Designing a nanobody against a Flavobacterium DUF6705 family protein

The target is a DUF6705 family protein from Flavobacterium, possibly a single domain of it: MKKIIILFILLGFACKAQTPIYPIRENRPSSKAVDNSYSKDTFNDFDMFTGTWVHTDGNKEFKITFQKKLMFYNDVTKMYEDKLVGEYIYKVNGTEEVNTISNLNCADPYNNNITSERVMLDNNSYPLCPSCDDLNDFRIRFYFTQPGREYIFASLAAKHYQVNNIEYLDVFIWTRTSMTTDPNDPKYLSVPVFTYLTFVKE

The starting nanobody, numbered sequentially along the chain, is: QVQLVESGGGLVQPRGSLRLSCAASGFTFMNAFLSWYRQAPGKEREMVSTISMFEKFINYSDSVKGRFTISRDNAKNTVYLHMNSLKPEDTAVYYCNALTSDYNPWGQGTQVTVSS

All structures and outcomes here are computed predictions that have not been checked by experiment.

The first variant combines M30H in the binder's CDR1 with F54L in CDR2. Met30 rests against the target's Asn74, Val76 and Tyr110, and Phe54 against Tyr110. We'd expect this variant to bind more weakly than the starting design, which we keep. His30 holds on to Tyr110 alone, while Leu54 touches Tyr110 and Asn111. Poorer coverage of the greasy Val76 by position 30 may matter, though either mutation could be responsible.

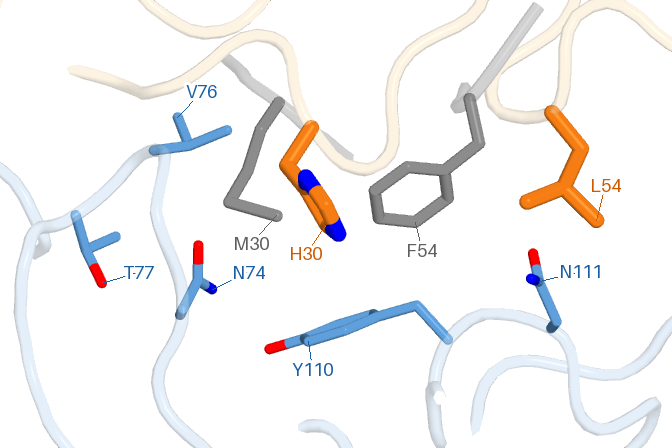
M30H and F54L near the target's Asn74, Val76 and Tyr110, with old side chains in gray, new ones in orange and target residues in blue. The close-ups each come from a single predicted structure, whose polar contacts are dashed; the discussion ignores those that don't recur across predictions.

N31V replaces a CDR1 asparagine that touches and hydrogen-bonds to the target's Tyr143. The predicted affinity comes out ahead, making this the best design so far. Val31 gives up the hydrogen bond but lies against both Tyr143 and Tyr110. A small hydrophobic group probably suits these aromatic rings better than an amide.

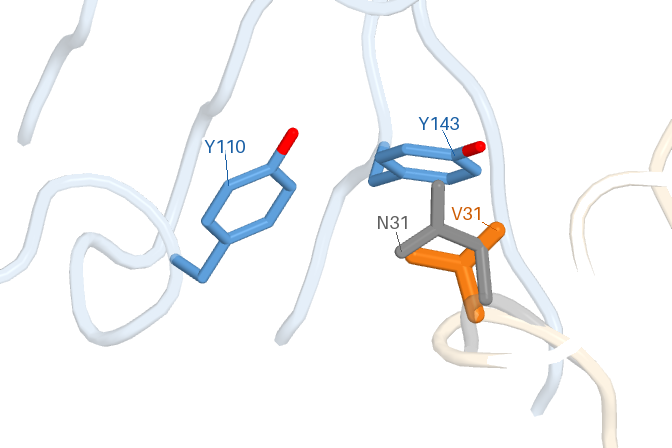
N31V with the target's Tyr110 and Tyr143.

Next come S52K in CDR2 and S101A in CDR3. Ser52 only grazes the target's Glu150, while Ser101 hydrogen-bonds to Glu117 and, through its backbone, to Arg176. Modelled association deteriorates sharply, and we drop the pair. No reliable bound structure emerges. Alanine lacks the hydroxyl that engages Glu117 and lysine may be too long, but we can't separate these effects.

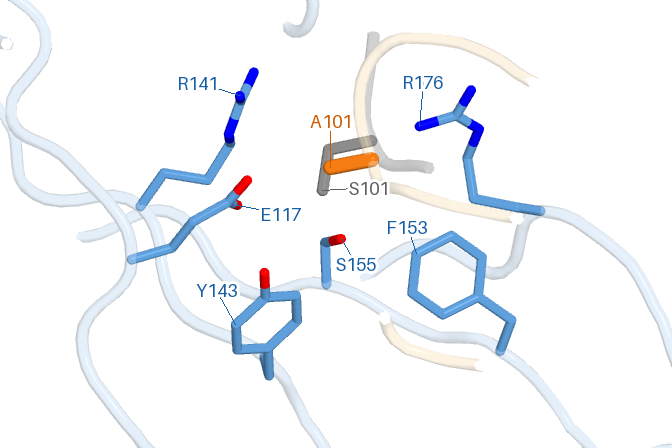
S101A with the target's Glu117, Arg176 and neighboring residues.

F29A shrinks a CDR1 residue that has no lasting contact with the target. It is predicted to make the binder far less potent than the best design so far. Ala29 brushes the target's Glu117 and Tyr143, while the binder's Val31 loses both tyrosines and Met30 loses Val76. Phe29 likely supports the loop from within, positioning its neighbors.

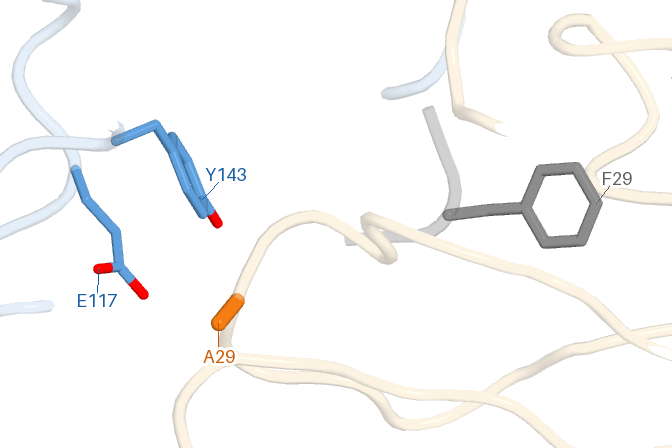
F29A near the target's Glu117 and Tyr143, with the old binder laid onto the new pose.

F57I in CDR2 is paired with L99P in CDR3. Phe57 covers the target's Glu150, Tyr151, Met179 and Thr180, and Leu99 meets Phe153, Arg176, Thr177 and Met179. We'd expect much weaker binding than with the N31V design. The model cannot place this variant with confidence. Isoleucine lacks a broad ring and proline constrains the backbone, so either could upset the fit.

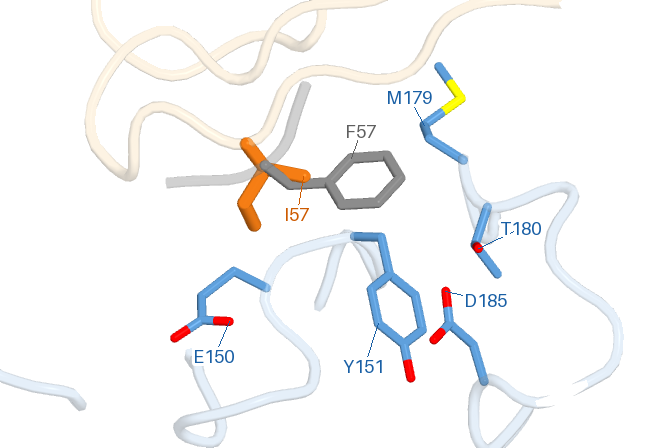
F57I by the target's Glu150, Tyr151, Met179 and Thr180, with the variant laid onto the earlier design's pose.

Another variant combines F57I with F54W, enlarging the binder ring that leans on the target's Tyr110. Its computed affinity falls far behind the best design so far. Again the binding geometry is uncertain. F57I is common to both variants, which makes it a suspect, but it is never tested alone.

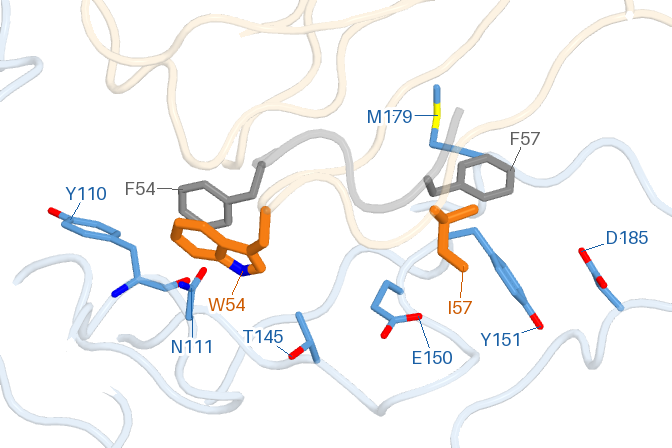
F54W and F57I with target residues including Tyr110, Glu150 and Tyr151.

L99G and S101G strip two CDR3 side chains, one lying against the target's Phe153 and Met179, the other bonded to Glu117. Association seems to deteriorate greatly in the model, so the N31V design stays. No dependable pose is found. Beyond removing contacts, the glycines probably loosen the loop.

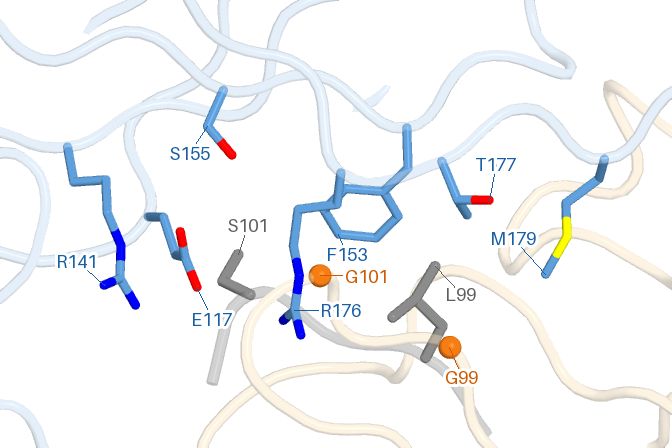
L99G and S101G near the target's Glu117, Phe153 and Arg176, with the variant laid onto the earlier design's pose.

M30F in CDR1 comes with K56R in CDR2. In the best design so far, Met30 touches the target's Val76 and Tyr110, and Lys56 lies along Glu150. The pair is predicted to make the binder more potent, and both mutations are carried forward. Phe30 keeps both contacts and adds Thr77, while Arg56 stays by Glu150 and hydrogen-bonds to the backbone of Tyr110. Broader packing and the extra bond could each contribute.

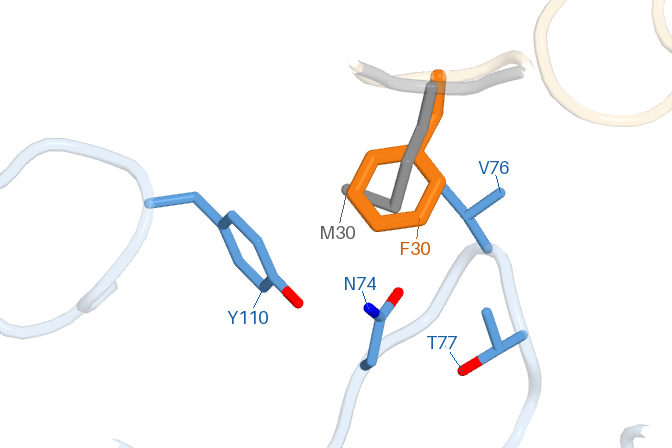
M30F with the target's Asn74, Val76, Thr77 and Tyr110.

T28S removes a methyl group from a CDR1 threonine that sits against the target's Ser30 and hydrogen-bonds to it. We'd expect weaker binding than with the best design so far. Ser28 bonds to both the side chain and backbone of Ser30, but no longer packs against it. Threonine's snugger fit seems to be worth more than the added bond.

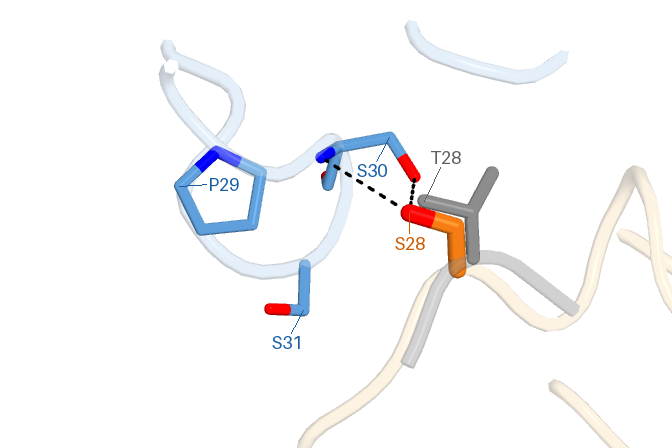
T28S with the target's Pro29, Ser30 and Ser31.

F30E puts a negative charge in place of the binder ring covering the target's Val76, Thr77 and Tyr110. Predicted affinity comes out far behind, and Phe30 stays. Glu30 hydrogen-bonds to the target's Ser30 but abandons all three of those residues, and the binder's Arg56 loses its bond to Tyr110. This largely nonpolar patch is probably a poor home for a carboxylate.

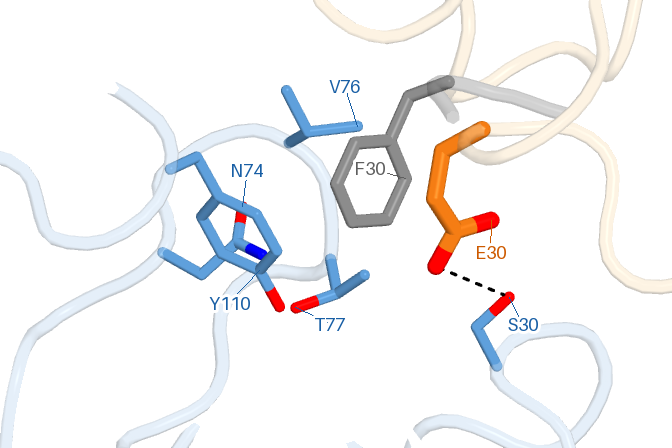
F30E with the target's Ser30, Val76, Thr77 and Tyr110.

S52K returns, now with D102G in CDR3. Ser52 hardly reaches the target's Glu150, whereas Asp102 forms salt bridges with Arg118 and Arg141, despite the like charge of nearby Glu117. Modelled association worsens markedly, and neither mutation is kept. The model settles on no convincing complex. Losing the salt bridges is a plausible cause, though Lys52 may also contribute.

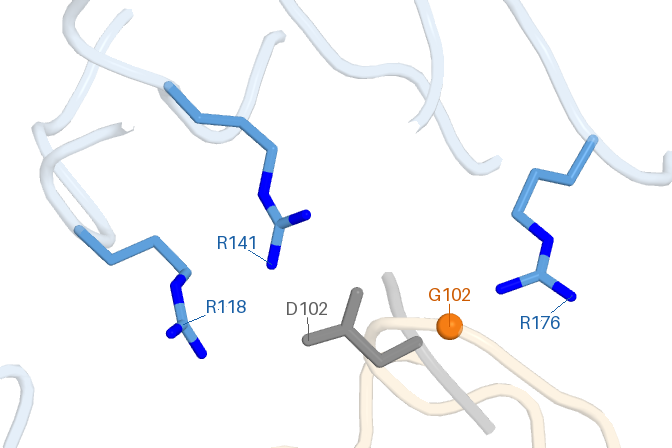
D102G near the target's Arg118, Arg141 and Arg176, with the variant laid onto the earlier design's pose.

L99F and N104D both alter CDR3, where Leu99 contacts the target's Phe153, Arg176 and Met179, and Asn104 just skims Arg176. The predictions suggest a less potent binder than the best design so far. Phe99 keeps leucine's partners and adds Thr77's distant counterpart Thr177, while Asp104 makes no stable contact. These contacts don't explain the decline.

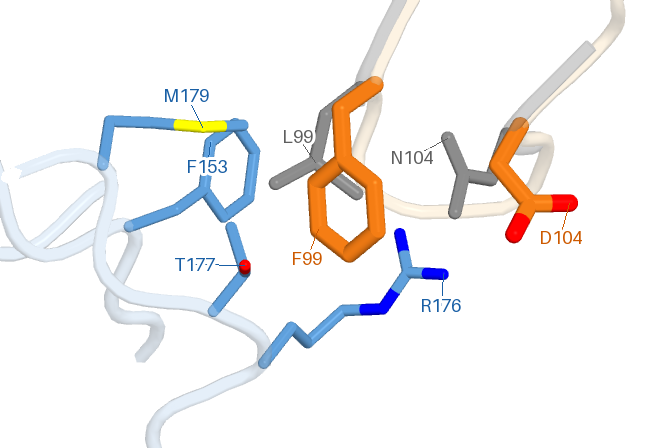
L99F and N104D with the target's Phe153, Arg176, Thr177 and Met179.

D102T, on its own, neutralizes the binder residue that pairs with the target's Arg118 and Arg141. We'd expect far weaker binding, so Asp102 stays. Thr102 only brushes Arg141 and Arg176, and a new hydrogen bond from the binder's Ser101 to Arg141 doesn't compensate. The salt bridges apparently outweigh any repulsion from Glu117.

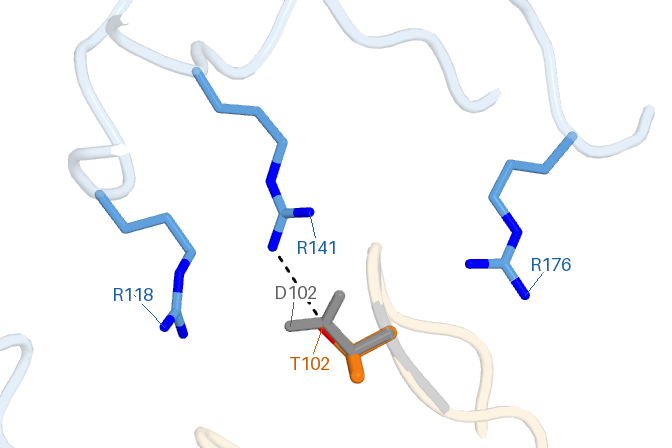
D102T with the target's Arg118, Arg141 and Arg176.

T28H swaps the CDR1 threonine bonded to the target's Ser30 for a larger ring. Its predicted affinity lands well behind the best design so far. His28 touches Ser30 and Thr77 but loses the hydrogen bond. Taken with T28S, this suggests the site favors both threonine's hydroxyl and its shape.

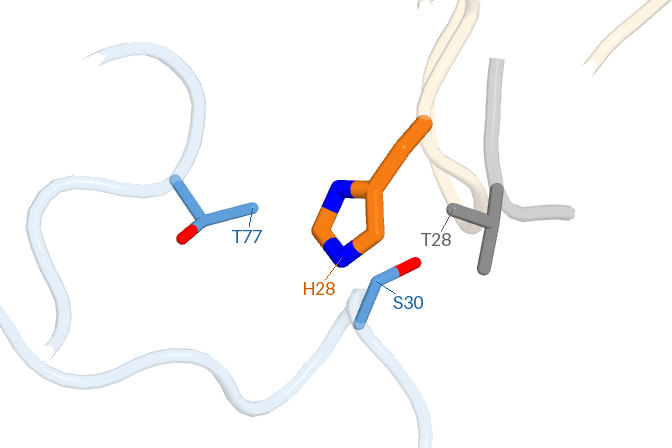
T28H with the target's Ser30 and Thr77.

F30Y in CDR1 is combined with T50S in CDR2. Phe30 covers the target's Val76, Thr77 and Tyr110, and Thr50 rests on Met179. Modelled association improves, giving a new best design so far. Tyr30 retains the ring's contacts and adds hydrogen bonds to the target's Asn74 and Tyr110. Ser50 still touches Met179 and now bonds to its backbone. Each seems to add polar bonding while preserving its packing, so we can't credit just one.

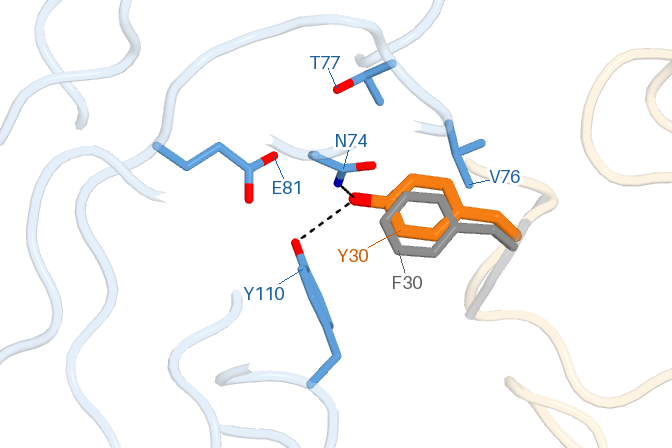
F30Y with the target's Asn74, Val76, Thr77 and Tyr110.

F27M replaces a CDR1 ring that has no persistent target contact. It is predicted to leave the binder much less potent, so we keep Phe27. Met27 grazes the target's Ser31, while the binder's Tyr30 loses its hydrogen bond to Tyr110 and contacts around the target's Met179 rearrange. Like Phe29, Phe27 probably helps shape the loop.

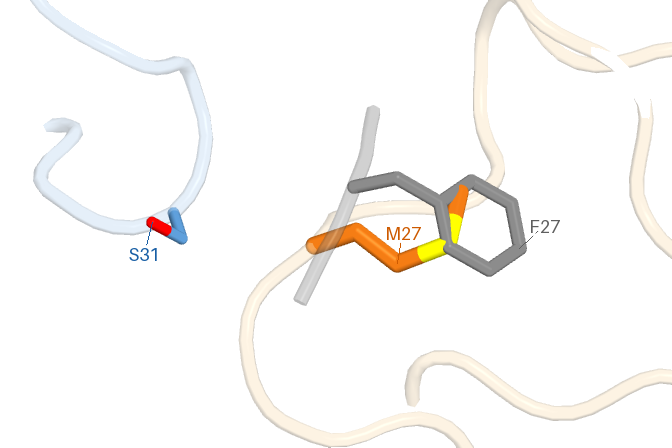
F27M with the target's Ser31.

The best design overall carries M30Y, N31V, T50S and K56R. It has a confidently modelled interface and is predicted to bind far better than the starting nanobody: QVQLVESGGGLVQPRGSLRLSCAASGFTFYVAFLSWYRQAPGKEREMVSSISMFERFINYSDSVKGRFTISRDNAKNTVYLHMNSLKPEDTAVYYCNALTSDYNPWGQGTQVTVSS

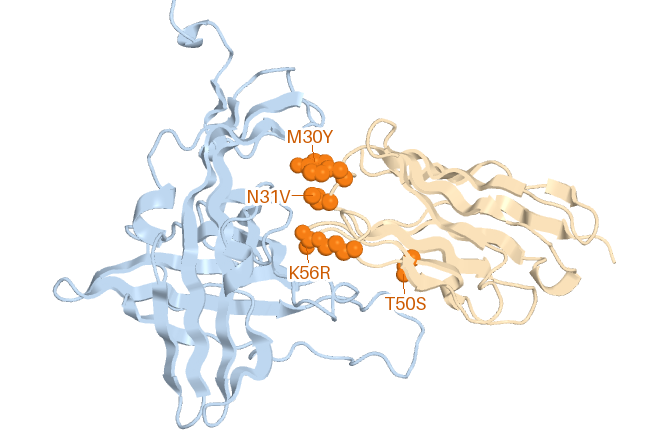
The final complex, with the target in pale blue, the binder in pale orange and the changed side chains as orange spheres.

For this target, the predictions favor a large aromatic at binder position 30 over the target's Val76, Thr77 and Tyr110, with tyrosine also bonding to Asn74. They favor a small hydrophobe at 31 against Tyr143 and threonine at 28 against the target's Ser30. In CDR2, Ser50 and Arg56 offer hydrogen bonds to the target's backbone, though each arrives with another mutation.

The binder's Phe33, Phe57 and Leu99 supply hydrophobic packing across the target's Tyr151, Phe153 and Met179, and Phe54 leans on Tyr110. In CDR3, the predictions favor keeping Ser101's hydroxyl by Glu117 and, more clearly, Asp102's negative charge by Arg118 and Arg141. They disfavor a carboxylate at 30, a neutral residue at 102 and trimming the loop-supporting rings at 27 and 29. Lys52, Ile57, and glycine or proline at these CDR3 positions also look risky, although they appear only in paired mutations.